Student: What is the target, and where does the binder sit?

Tutor: It is a phosphopentomutase from Lactobacillaceae, possibly just one domain. The site spans helices, strands and loops, mixing aromatic and basic side chains with exposed backbone.

Student: The target sequence is: MKYLVLFRGINVGGHSRVPMQTLRDEFTSAGYEAVHTYINSGNLFITSDRPLEKVESQVTDILVSNFDFPIDFRVLSESEYKTDLEQAPEWWGQDKTLRHNALFKLNSYEAKWDEWLPTKLTEYDQVKITQNAIFWTSTFKINYSKSFYSKLLGTDFYKQTSARNFNTTTKLATLF

The starting minibinder, 63 residues long, is: DEEEKLRNKLSEILYPALKRIYRRYRRRNGSSSSGEISDEEEDIIRYIAMILAEIIMAILRRR

This is the structural model for those sequences.
């Protein structure tokens, strides 16, 4: 089964350093096949017959063994990732004057956020919540400060997600 | 209105400058981060640009 591991907060500004070669080497040594990464923000592809729960526990063990800071993540099978991406609304990614992101729900993500988020949105935000992701289109250059997206940094909600823009999100689907 | 339009314009002017400063900072630290600005880094830079625009607006209001 093919899996994607999405990491949050690694390699930002020269902090929380996670060399992609270290990840590739560790997962290869753990018996995973077809181990590869895409960009330094932490998109790890692995192949194994192991079930999702086992893969998640091994990601935790590898991270704890190699890094002395907490790293949040999410493991998605190829079918889970593509199922959520197929649910992306037709308006997501269309208007180039807007900002289009997918916020992937990490292991820490709390179910209460699904009910909470619709109560916070403004006319400058369009959101579709799926099982594993939140597809978000927001104002960008004009009216950026009016969007709820512009207020996410530092919130617990945002810390429990990992953002990928439209181009990254769609590219990842081709890399399994 | 007029105040909001100015804030947005300031933020748009500040963003490219902040991005260049951030890339130089990353480069000087000798880190292995040789790629494009990540999506998380983009969110941070945009937030800083917005905060700085707010500070400039506050200073201008005191005159």

Tutor: None of these binders has been made or tested, so all structures and binding effects are predictions. We compare each candidate with the parent, the best design so far.

Student: The binder's E42, on its second helix, only grazes target R99. How is binding affected by E42D?

Tutor: Hardly at all, by prediction. D42 forms a salt bridge with R99, but binder R46 sits near that like charge and binder E41 loses a hydrogen bond, perhaps cancelling the gain. The parent stays.

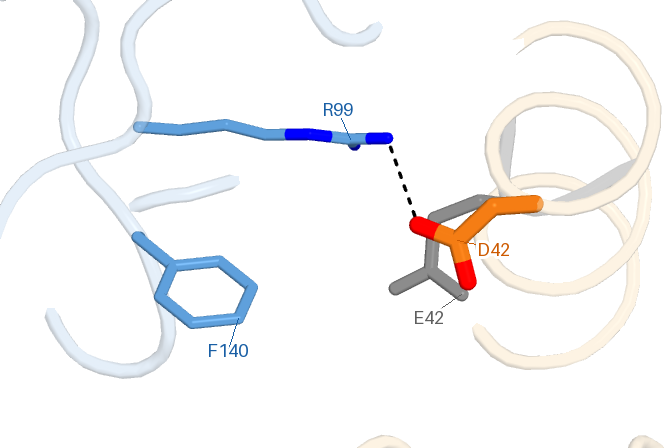
E42D near target R99 and F140, with the old side chain gray, the new one orange and target residues blue. Here and below, any dashes link polar atoms that lie close in one sampled model; only those that persist from model to model count as bonds in the text.

Student: Binder Y22 hydrogen-bonds to target G13. Binder D43 pairs with target R99 and hydrogen-bonds to Y149 and Y158, while binder Y47 rests on target L153. Is Y22I+D43E+Y47E a worse binder than the parent?

Tutor: Yes, it is predicted to bind worse, with no reliable pose, so we drop it. Losing aromatic packing and placing a charge beside a leucine could both hurt, but the mutations can't be judged separately.

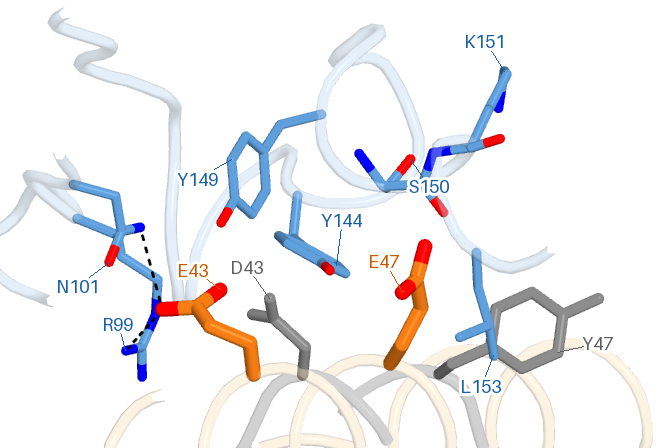
D43E and Y47E near target R99, Y149 and L153.

Student: Binder E41 lies against target V12 and hydrogen-bonds to the G13 backbone. Verdict on E41K?

Tutor: Neutral in the model, and not kept. K41 still touches V12 and bonds to the target's N11 backbone instead, while binder Y22 lets go of G13. This loop seems to accept either charge, plausibly because the bonds are to backbone.

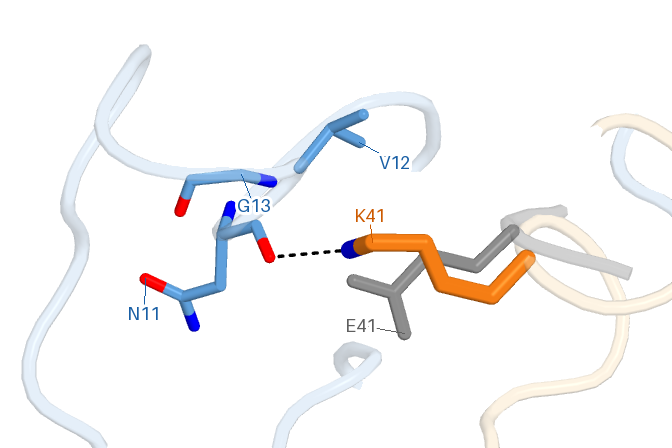
E41K beside target N11, V12 and G13.

Student: The backbone of binder S32, in the loop, bonds to target N40. Binder E42 grazes target R99, and D43 engages R99, Y149 and Y158. Suppose S32W+E42Q+D43L were introduced. What would happen to binding?

Tutor: Probably little change, so the parent stands. W32 finds no lasting partner, Q42 hydrogen-bonds to R99, and L43 nestles against target Y149, L153 and Y158. The pose shifts, and binder D39 takes over the bonds to those tyrosines, which may compensate for losing D43.

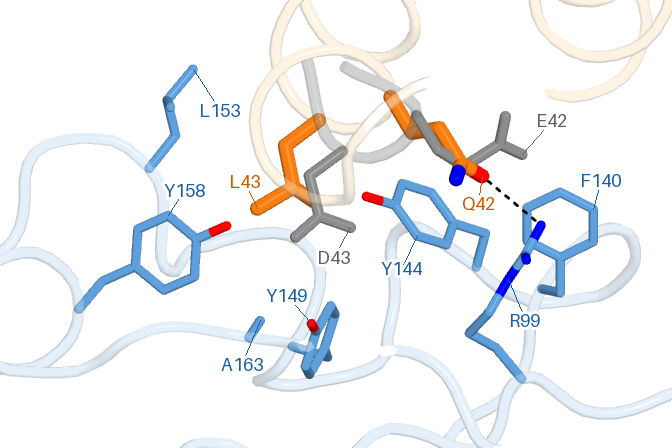
D43L and E42Q near target R99, Y149, L153 and Y158.

Student: Binder E12 touches target K141. Binder D39 hydrogen-bonds to target N165 and T168, and binder E40 lies on target R8 and bonds to the G9 backbone. Would E12Y+D39W+E40Y be an upgrade?

Tutor: No, a predicted downgrade without a dependable pose, and we discard it. Bulky rings may disrupt the polar network around D39 and E40, though no single mutation can be blamed.

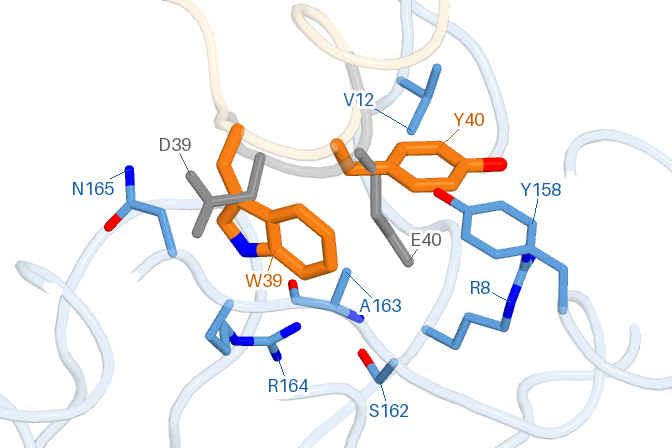
D39W and E40Y, laid onto the parent's pose, near target R8, R164 and N165.

Student: Take E12M alone, on the first helix, where the glutamate touches target K141. Which binds more tightly, variant or parent?

Tutor: The E12M variant, by prediction, and it becomes the parent. M12 has no steady contact itself. Elsewhere, binder N8 bonds to the target's N143 backbone and binder D39 and E42 engage R99, although D39 loses T168. The benefit may be indirect, through how the helices settle.

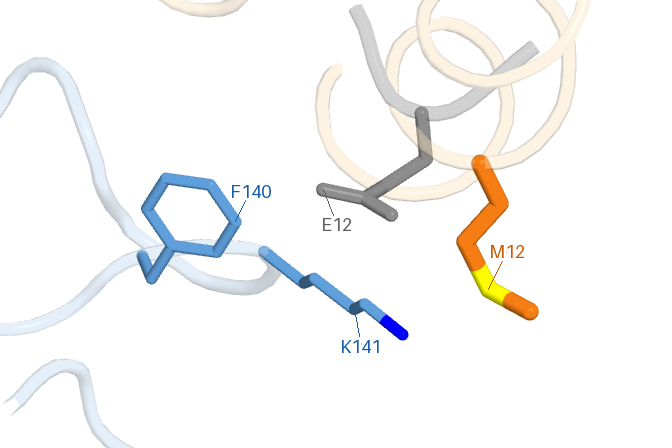
E12M near target F140 and K141.

Student: Binder D43 still holds target R99, Y149 and Y158. Binder R46 lies on target F140 and Y144 and bonds to the F140 and K141 backbone, while binder E54 brushes target S145. How is binding affected by D43W+R46L+E54T?

Tutor: Very negatively in the model, which finds no convincing pose. Tryptophan may be too large for the space among the tyrosines, but the other mutations could contribute. None is kept.

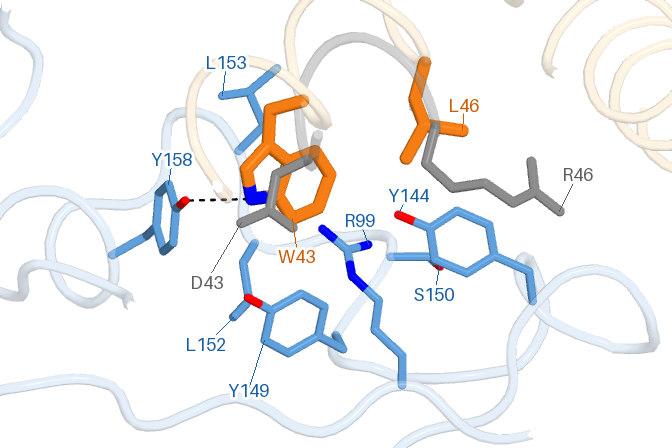
D43W and R46L near target R99, Y144, Y149 and Y158.

Student: Binder E42 now lies against target R99 and F140. Is E42S a worse binder than the parent?

Tutor: Yes, it is expected to bind worse and is rejected. Serine scarcely reaches either residue, and binder R46 loses its bonds to the F140 and K141 backbone. Aspartate and glutamine both reached R99, so serine is probably too short.

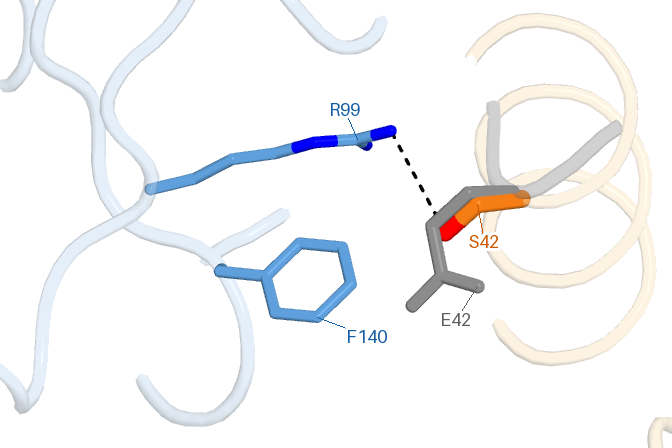
E42S near target R99 and F140.

Student: Binder Y15, on the first helix, rests on target F140. Verdict on Y15F?

Tutor: Predicted to be detrimental, so tyrosine stays. F15 makes no lasting contact, and binder R46 loses its bond to the target's K141 backbone. The hydroxyl may help position the ring, but the contacts don't show how.

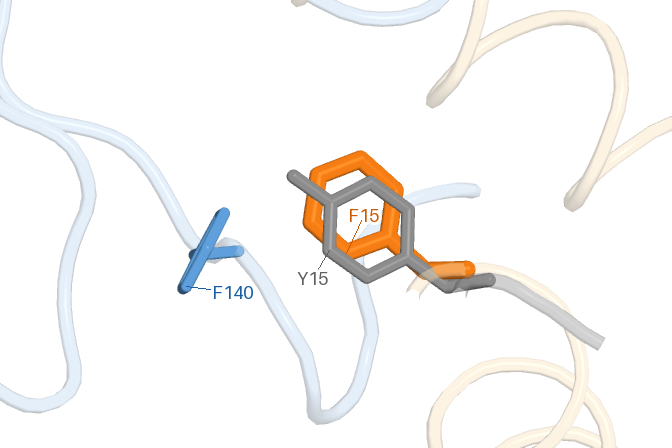
Y15F beside target F140.

Student: Binder E4 forms a salt bridge with target K146, and binder N29 skims the target's G13 to H15. Binder E40 lies on target R8 and bonds to G9. What would E4T+N29L+E40Q do to binding?

Tutor: Probably very little, and the parent remains. T4 and L29 only brush the target, while Q40 keeps the G9 backbone bond. Binder E42 gains a salt bridge with target R99, possibly offsetting the one lost.

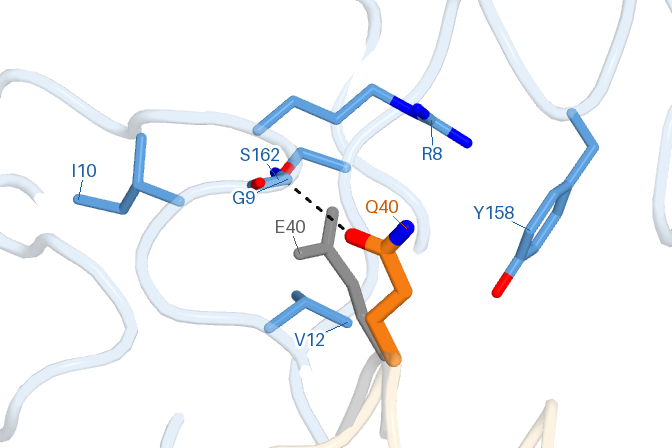
E40Q near target R8, G9 and V12.

Student: Suppose someone swapped in E40F, replacing that same contact with target R8 and G9. Would that be an upgrade?

Tutor: No, a computed downgrade, which we leave behind. The ring touches target G9, V12 and Y158 but cannot hydrogen-bond to the backbone. Glutamate and glutamine both can, suggesting that this bond is worth more than extra packing.

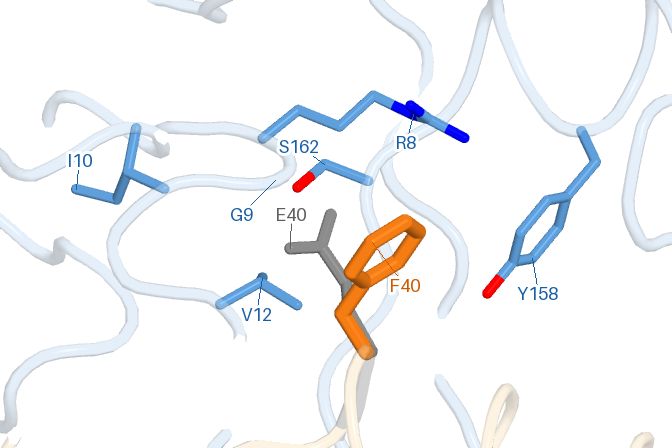
E40F near target G9, V12 and Y158.

Student: Back to binder Y15, lying on target F140. Which binds more tightly, Y15M or the parent?

Tutor: The parent does, in the prediction, and we keep it. M15 has no stable partner, and the binder's E4 salt bridge to target K146 and N8 bond to target N143 disappear. Taken with Y15F, this suggests that hydrophobicity alone is not enough here.

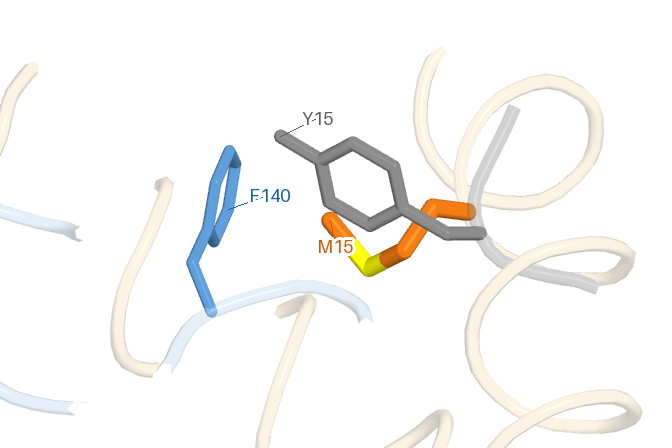
Y15M beside target F140.

Student: Binder E4 pairs with target K146. How is binding affected by E4R?

Tutor: It is predicted to weaken sharply, with no trustworthy pose, so E4 stays. Arginine probably turns attraction to the lysine into repulsion. Threonine was tolerated alongside other mutations, so avoiding positive charge may matter more than keeping the bridge.

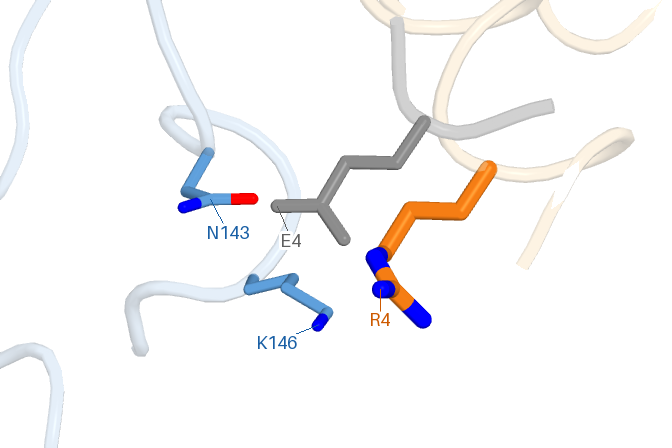
E4R near target N143 and K146.

Student: Binder S11, on the first helix, just brushes target K141. Is S11M a worse binder than the parent?

Tutor: No, it is predicted to bind better and becomes the new parent. M11 packs against target K141 and Y144, and binder M12 now reaches K141 too. Methionine likely covers the lysine's hydrocarbon stem and the tyrosine ring, which serine was too small to do.

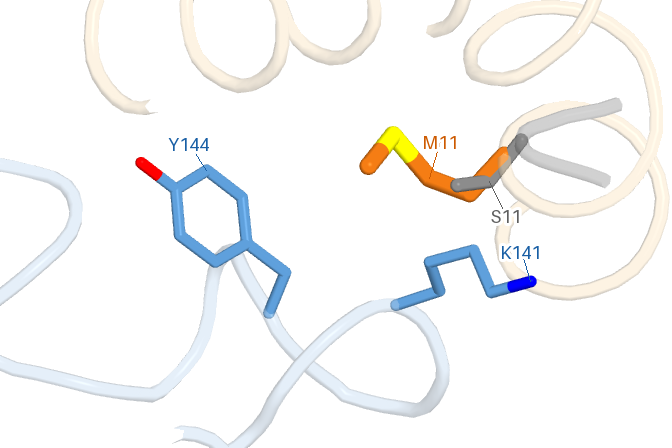
S11M against target K141 and Y144.

Student: Binder M11 now covers target K141 and Y144, binder D43 bonds to target Y149 and Y158, and binder Y47 rests on target L153. Verdict on M11E+D43E+Y47E?

Tutor: Strongly detrimental by prediction, with no credible pose, and not kept. It puts charges on hydrophobic contacts, which is probably costly. D43E and Y47E also appeared together in an earlier weaker candidate, but neither is isolated.

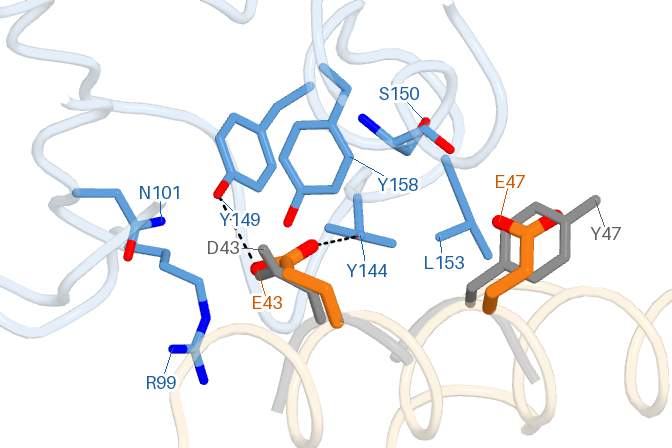
D43E and Y47E near target Y149, L153 and Y158.

Student: Binder I48, on the second helix, has no regular contact with the target. What would happen to binding with I48V?

Tutor: Probably nothing much. V48 makes no contact either, so trimming a carbon seems harmless. The parent is unchanged.

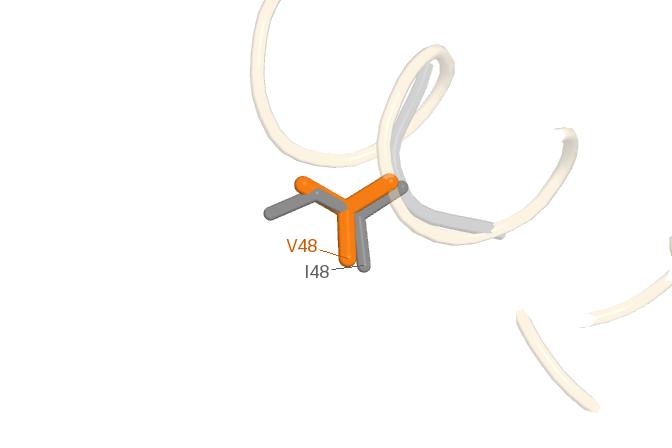
I48V, with no target residue close enough to draw.

Student: Binder E36, in the loop, has no steady partner, and binder E42 pairs with target R99. Binder R46 lies on target F140 and Y144 and bonds to the T139 and F140 backbone, but sits close to R99's positive charge. Would E36R+E42D+R46L be an upgrade?

Tutor: Yes, a predicted upgrade, and we adopt it. R36 hydrogen-bonds to target Y38 and lies on I39. D42 keeps the R99 salt bridge, and binder D43 regains its own. L46 packs against R99, F140 and Y144, plausibly relieving the repulsion. E42D alone was neutral earlier, and R46L appeared in a much weaker candidate, so the credit belongs to the combination.

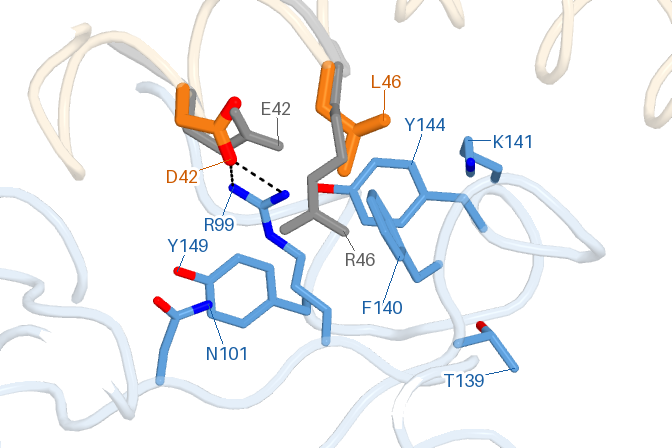
R46L and E42D near target R99, F140 and Y144.

Student: Which design comes out best overall?

Tutor: That last one, carrying S11M+E12M+E36R+E42D+R46L. It has a confidently modelled interface and is predicted to bind far better than the start.

Its sequence is: DEEEKLRNKLMMILYPALKRIYRRYRRRNGSSSSGRISDEEDDIILYIAMILAEIIMAILRRR

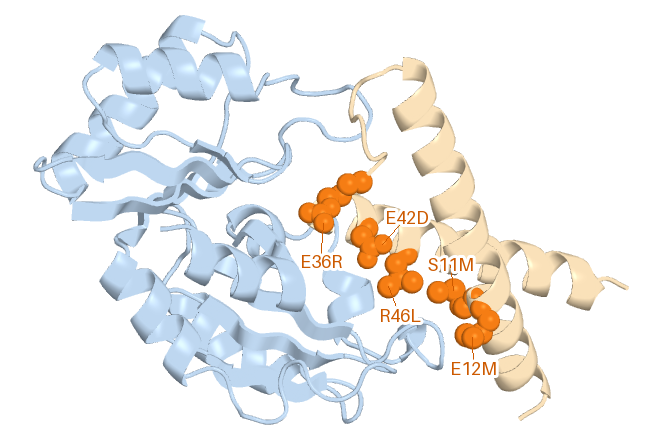
The final complex, with the target pale blue, the binder pale orange and side chains that differ from the start as orange spheres.

Student: So what does this target want from a binder?

Tutor: The predictions favor a polar stretch on the binder's second helix: D39 bonding to target N165 and T168, glutamate or perhaps glutamine at 40 for target G9, and acids at 42 and 43 facing target R99. Position 41 takes either charge.

Beside that, they favor hydrophobic cover. Binder M11, M12, Y15 and L46 lie over the target's F140 to Y144 stretch, binder I44 and Y47 on target L153, and binder M50 on target Y144. At the edges, binder E4 pairs with target K146, Y22 with G13, and R36 with Y38.

They disfavor arginine at binder position 4, phenylalanine or methionine at 15, phenylalanine at 40 and serine at 42. Less certainly, since these came only in combinations, they argue against tryptophan at 39 or 43 and glutamate at 11, 43 or 47.